# A nanobody against dihydrofolate reductase: review of the interface

The nanobody covers a patch of dihydrofolate reductase built around several strands, where leucine, isoleucine, valine and tyrosine side chains lie among a few charged ones. Loops and a short helical stretch border the patch.

Target sequence: MISFVWAEDQKHQIGYKGHLPWRLPADLAHFKEVTMGHPMVMGKKTFDSFPGLLPRRQHIVLTHDTNLKEKYKDNPQVEIMNSIDELTSWLDENQFQEVSVIGGAMLFNLLLNKVDKLYKTEILSEFNGDTVMPTINYDEFKLVSKKIGKVDEKNKYPYVFLEYERK

Starting nanobody: QWQLVESGGGLVQAGGSLRLSCTASGFTFRIIVMGWYRQTAGNEREWVALIDDDGNTAYADSVKGRFTISRDNAKNTVYLQMNSLKPEDTAVYYCTALAVGRRGTPSVLYWGQGTPVTVSS

Predicted starting complex, target first:
């Protein structure tokens, strides 16, 4: 089962200069909760944005960088995929486990037709960004959960957690 | 063909109260959150309050304890009770609705025309 986990603003921005356009600690906490115990599939830019590995989660990184494969060869938490075919074969072997796709935009676009569940954070503000979420045909999904996020001194933007399932 | 129709704006003295209302009609999408934003001259729109269809609410710090948002789901109507009004609450108040999109339409806020509120000292 493949899930997408991301946050976007009102302009569908998901990134700016290799980082999130916003700081929203409650969304980071939600991301960690949703991905806990699931392999995470990501591109190299997303992988490089982490200050360190997230515990209790396998990191599946799609990149053409063969040097990265050698760097992580002895780390069981990290598996480098050097091609789309390699990733697709791994996904086929892991069909009965939840696999969290966490970005970027190219990976979301690659897997649009295979995703089963959407974990979307809708940030009800507008930010500067250089990367947008690929268009999703929401007619193929049903909304199964919604929750207004808590706004406080550390979480200064209005936001809603949305969950969709493929019909 | 969708509409968000605000009412209840006007002129009020500081310390006074107003009740805004907004009715949503003609939406073929599911409305999951309704709320209010406001805009003062020369500034960006700022968030005021949100309410979902289960009655969960969120408020901007500047209005907590003074404003109360409520919703009548049967009428698709949201209300903003504004108490202890201050001159800095002077703005155009916009009703908003967050609807789940269809056929490649993303989830976005839909906006009413706005209702002006003036708080005099």

All structures and binding changes here come from computational prediction, with nothing measured in the lab. Residues are numbered sequentially along each chain, not by an antibody scheme. Each round makes one or more swaps in the template, the best nanobody up to that point, and is judged against it.

## CDR2 and CDR3 at the borders of the patch

Round 1 combines D53W, G101F and G104R, and comes out far behind in the prediction. In the template, the binder's Asp53 forms a salt bridge with target Lys146, while Gly101 and Gly104 of CDR3 lightly touch the target stretch from Thr135 to Tyr138. The variant cannot be placed reliably, so its contacts are unknown. Either the lost charge or the added bulk could be responsible.

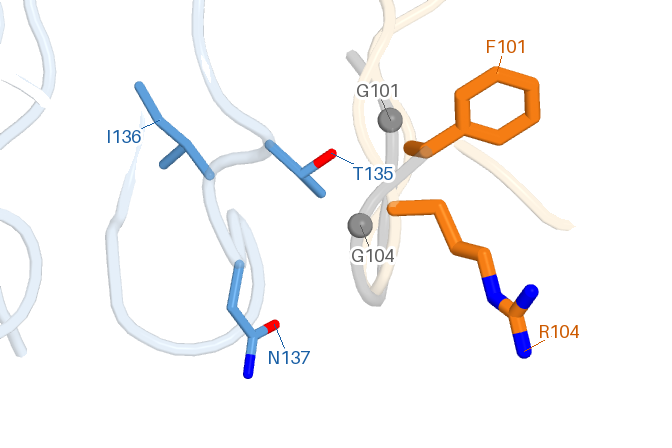
G104R and G101F near target Thr135, Ile136 and Asn137, with old side chains in gray, new ones in orange and target residues in blue. Only one of the repeated predictions is pictured each time, with dashes for its possible hydrogen bonds; the text goes by what most predictions agree on, which may be fewer bonds.

Round 2 tries D53I, G101I and G104Y, and is expected to be a much weaker binder. Again the acid facing target Lys146 is removed, two flexible glycines gain side chains, and no dependable binding arrangement emerges. The cost cannot be assigned to any one swap.

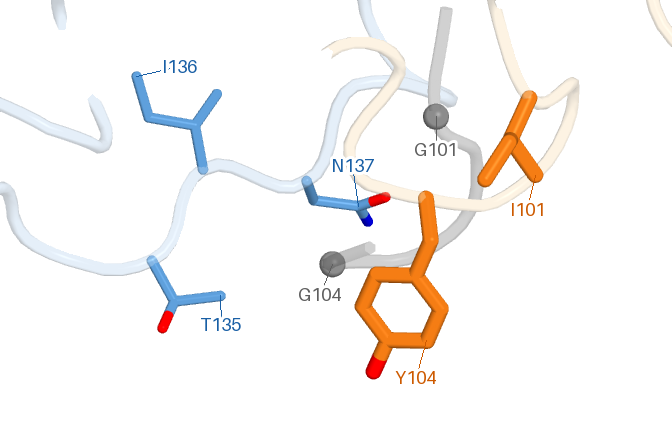
G104Y and G101I beside target Thr135, Ile136 and Asn137.

Round 3 pairs N56W with G101V, and the predicted effect is strongly negative. The binder's Asn56 and Gly101 only graze target Ile148 and Tyr138, respectively, yet the variant has no reliable placement. Tryptophan may be too large, or valine may restrict a backbone shape that glycine allows.

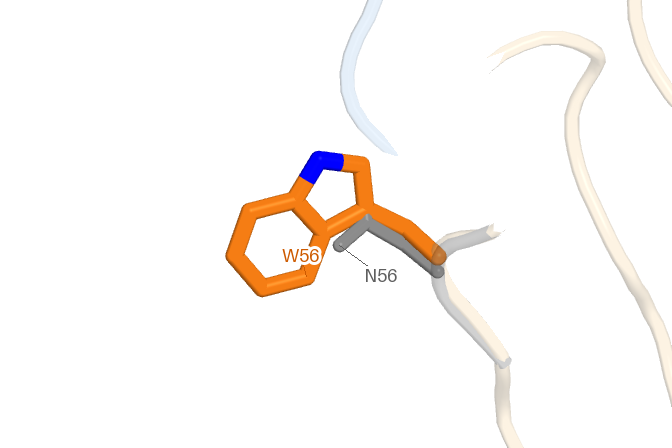
N56W, with no target residue near enough to be drawn.

## The far end of CDR3

Round 4 makes P106Y, which is computed to be highly unfavorable. The binder's Pro106 rests against target His12, and with tyrosine the complex is too uncertain to read. Proline's compact ring may both fit this spot and hold the loop in shape.

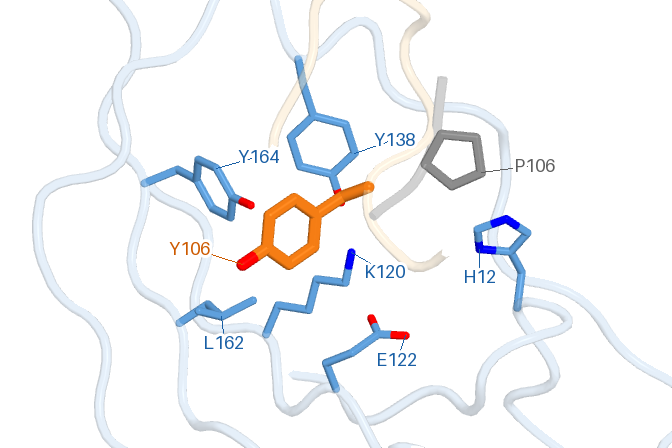
P106Y among target His12, Lys120, Glu122, Tyr138, Leu162 and Tyr164.

Round 5 makes L109T and is predicted to diminish binding sharply. The binder's Leu109 lies against target Gln10 and Leu124, and its backbone hydrogen-bonds to Gln10. The threonine variant finds no convincing position. A shorter, more polar side chain probably covers the target leucine poorly.

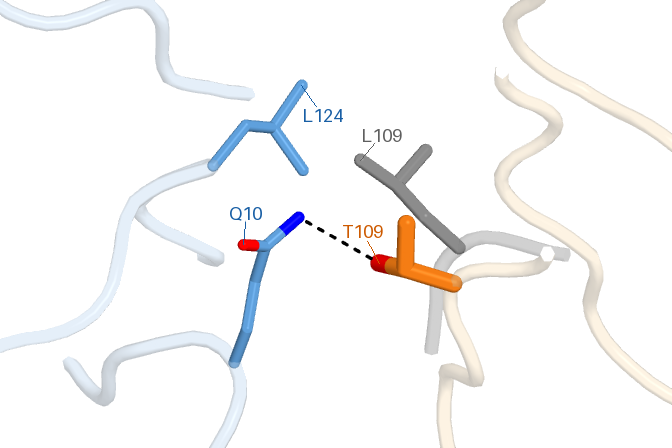
L109T next to target Gln10 and Leu124.

Round 6, S107P, comes out ahead in the prediction. The binder's Ser107 hydrogen-bonds to target Tyr164, whereas proline sits against that tyrosine. Nonpolar contact and a stiffer loop plausibly outweigh the lost bond. S107P enters the template.

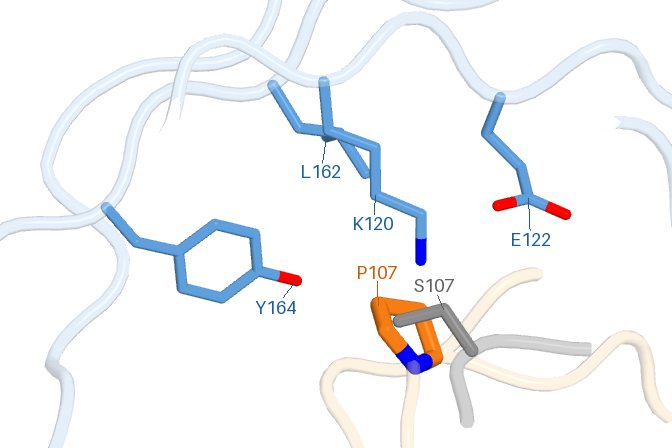
S107P with target Lys120, Glu122, Leu162 and Tyr164.

## The charged sites at target Asp139 and Lys146

Round 7 makes R103G, and the predicted effect is large and negative. The binder's Arg103 forms a salt bridge with target Asp139, while glycine offers only a backbone hydrogen bond to it. Binder Leu50 also loses contact with target Leu124. In this template, the charge pair seems to help anchor CDR3.

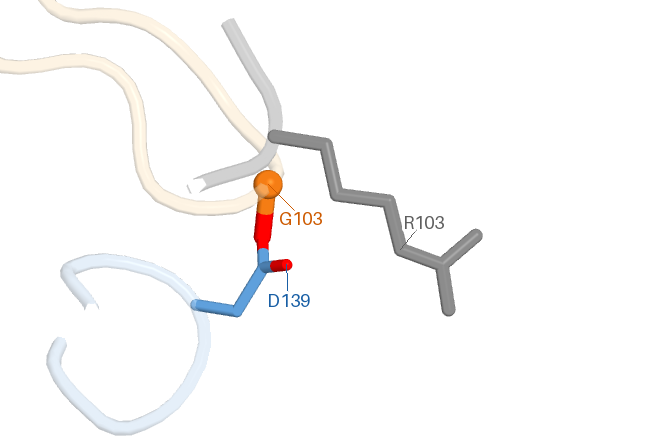
R103G facing target Asp139.

Round 8, R30Q, leaves predicted binding about the same. The binder's Arg30 sits near the like charge of target Lys146, and glutamine removes that repulsion while just brushing Leu143 and Lys146. Binder Ile32 and Pro107 gain contacts with target Leu162 and Tyr138, respectively, but binder Asp54 loses its salt bridge to Lys146. These changes may cancel, and the swap is not kept.

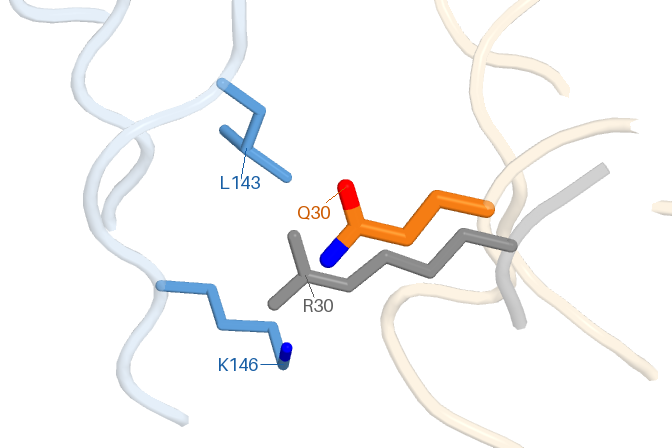
R30Q near target Leu143 and Lys146.

Round 9, R103N, is expected to give a much weaker binder. Asparagine only skims target Tyr138 and Asp139, so the salt bridge disappears, and binder Leu50 again leaves target Leu124. A neutral polar side chain apparently cannot stand in for arginine in this version of the loop.

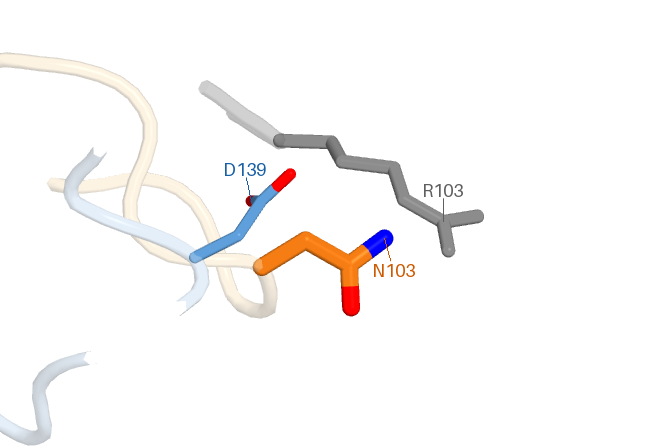
R103N opposite target Asp139.

## CDR3 along target Thr135 to Asp139

Round 10 joins G104L with V108R and is predicted to boost binding. The binder's Gly104 makes a backbone hydrogen bond to target Asp139, while leucine instead lies across target Thr135 and Asn137. Binder Val108 has no consistent contact, and arginine there only just reaches target Gln10. Target Tyr138 also gains a backbone-to-backbone hydrogen bond with binder Arg103 and contact with binder Pro107, suggesting a better-seated loop. Both swaps are carried forward.

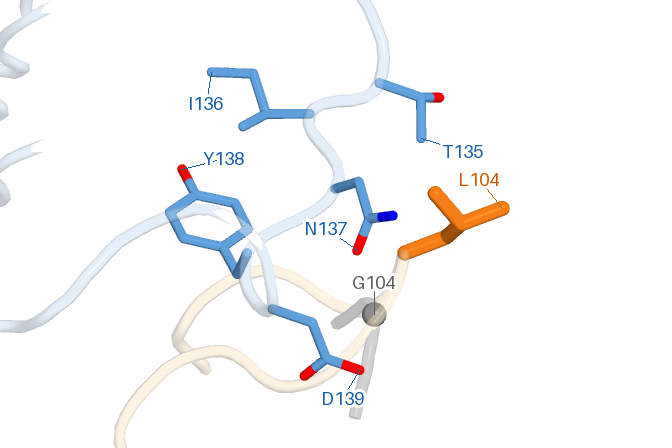
G104L along the target stretch from Thr135 to Asp139.

Round 11 applies the reversals P107S and R108V, and comes out level in the prediction. The binder's Pro107 contacts target Tyr138, Leu162 and Tyr164, whereas serine meets Glu122 and hydrogen-bonds to Tyr164. Binder Val100 also settles against that tyrosine, and position 108 stays marginal. This variant is the starting nanobody with G104L alone, so the leucine appears sufficient for the gain so far. The template keeps Pro107 and Arg108.

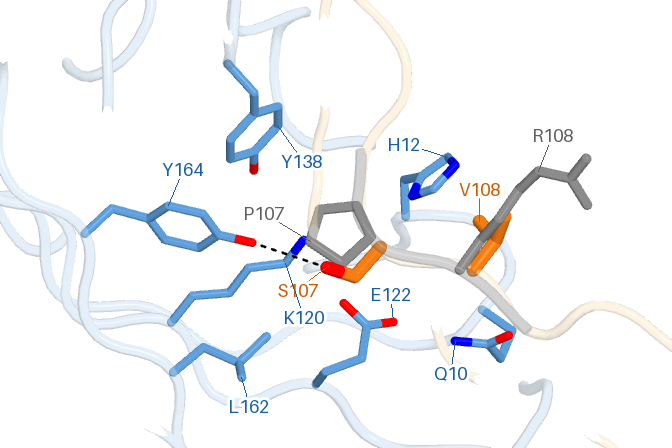
P107S and R108V with target Gln10, His12, Glu122, Tyr138, Leu162 and Tyr164.

## The strands around target Ile148 and Tyr164

Round 12 brings together N56V, A58V and R103G, and is computed to be favorable. The binder's Asn56 and Ala58 make only glancing contact, but both valines press on target Ile148, and Val58 also meets target Val151. Small branched hydrocarbons suit this nonpolar surface. Binder Gly103 gives up arginine's packing against target Asp139 but keeps the backbone hydrogen bonds to Tyr138 and Asp139. Binder Val33, Leu50 and Asp52 lose packing against target Ile148, Leu124 and Lys146, respectively.

All three swaps join the template, though their shares of the gain are unknown. Unlike in round 7, the arginine being replaced no longer makes a salt bridge, which may explain why glycine is now tolerated.

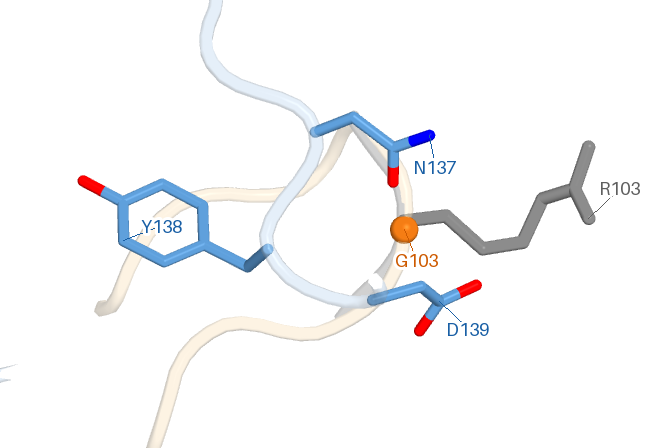
R103G beside target Asn137, Tyr138 and Asp139.

Round 13 makes V56P and V100P, and the predicted effect is neutral. Binder Pro56 has less contact with target Ile148 than valine does. Binder Pro100 firms up a faint contact with target Leu143, and its backbone takes over the hydrogen bond to target Tyr164 from binder Gly101. Binder Asp52 gains packing and a salt bridge with target Lys146, plus a hydrogen bond to the backbone of Ile148. Gains and losses seem to balance, and the template is unchanged.

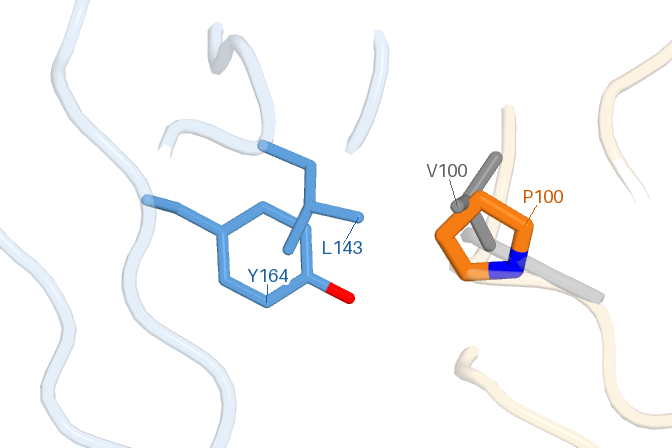
V100P near target Leu143 and Tyr164.

Round 14, with V100N, G101Y and T105Y, falls far behind in the prediction. The binder's Gly101 hydrogen-bonds through its backbone to target Tyr164, while Tyr101 makes no lasting contact. Binder positions 100 and 105 touch the target only lightly before and after, and binder Pro107 loses target Leu162. Replacing the glycine may distort the loop, although that change is never tested alone.

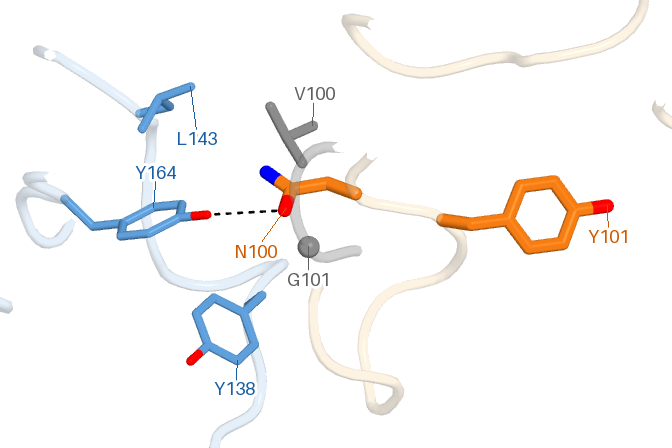
V100N and G101Y with target Tyr138, Leu143 and Tyr164.

Round 15 pairs I32Q with V58F and is predicted to diminish binding greatly. The binder's Ile32 grazes target Leu143, Lys146 and Leu162, and its Val58 fits against target Ile148 and Val151. No trustworthy complex emerges for the variant. Phenylalanine may overfill the valine's site, but the polar glutamine could also contribute.

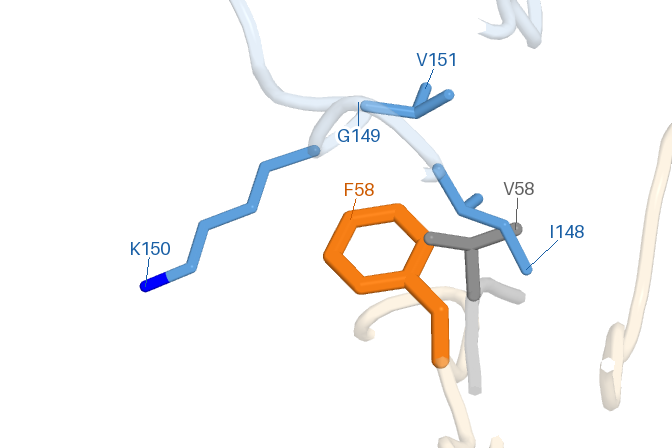
V58F beside target Ile148, Gly149, Lys150 and Val151.

## The surface around target Leu124

Round 16, L109R, is computed to be strongly unfavorable. Like leucine, arginine lies against target Gln10 and Leu124, and it adds hydrogen bonds to Gln10 and the Leu124 backbone. However, binder Leu98 loses contact with target Val160. The new bonds probably fail to repay the cost of placing a charge by this nonpolar surface and disturbing its packing.

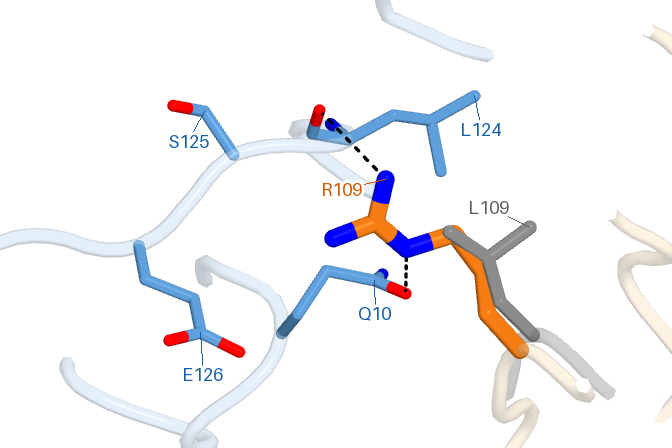
L109R with target Gln10, Leu124, Ser125 and Glu126.

Round 17, L98V, is expected to yield a weaker binder. The binder's Leu98 spans target Leu124 and Val160, while valine reaches only Leu124. Both side chains are hydrophobic, so the loss most likely reflects shorter reach.

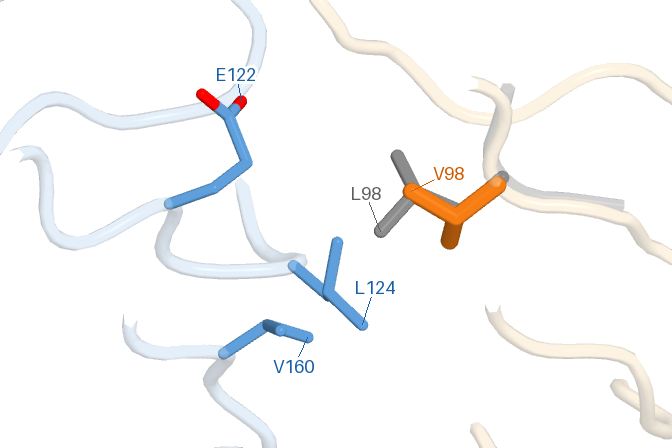
L98V among target Glu122, Leu124 and Val160.

## The whole interface

The best design is the template from round 12, carrying N56V, A58V, R103G, G104L, S107P and V108R. It is expected to be a much stronger binder than the starting nanobody, and its interface is predicted with confidence.

Final nanobody: QWQLVESGGGLVQAGGSLRLSCTASGFTFRIIVMGWYRQTAGNEREWVALIDDDGVTVYADSVKGRFTISRDNAKNTVYLQMNSLKPEDTAVYYCTALAVGRGLTPPRLYWGQGTPVTVSS

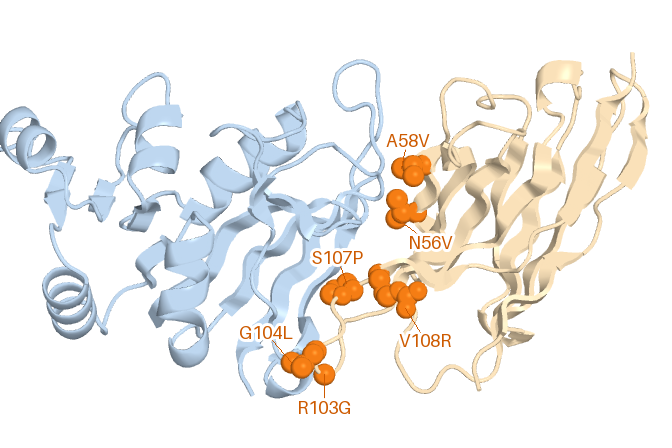
The final complex, with the target in pale blue, the binder in pale orange and side chains that differ from the start as orange spheres.

The predictions favor nonpolar side chains of matched size. On the binder, that means Leu98 and Leu109 around target Leu124, and Leu104 against target Thr135 and Asn137. Valines at binder positions 56 and 58 suit target Ile148 and Val151, though they are only assessed in combination. Binder Pro106 is worth keeping, while position 107 appears to accept proline or serine once Leu104 is present.

The favored design also keeps binder Asp53 and Asp54 facing target Lys146, and uses the backbones of binder Gly101 and Gly103 to bond with target Tyr164, Tyr138 and Asp139. Binder position 103 appears to need arginine only while it forms a salt bridge. Framework Tyr37 and Trp47 contact the target in both the starting and final designs but remain untested.

The predictions argue against shortening binder Leu98, putting polar or charged residues at 109, or placing tyrosine at 106. With less certainty, because those swaps come in groups, they also discourage replacing Gly101 or Asp53 and putting large aromatics at 56 or 58.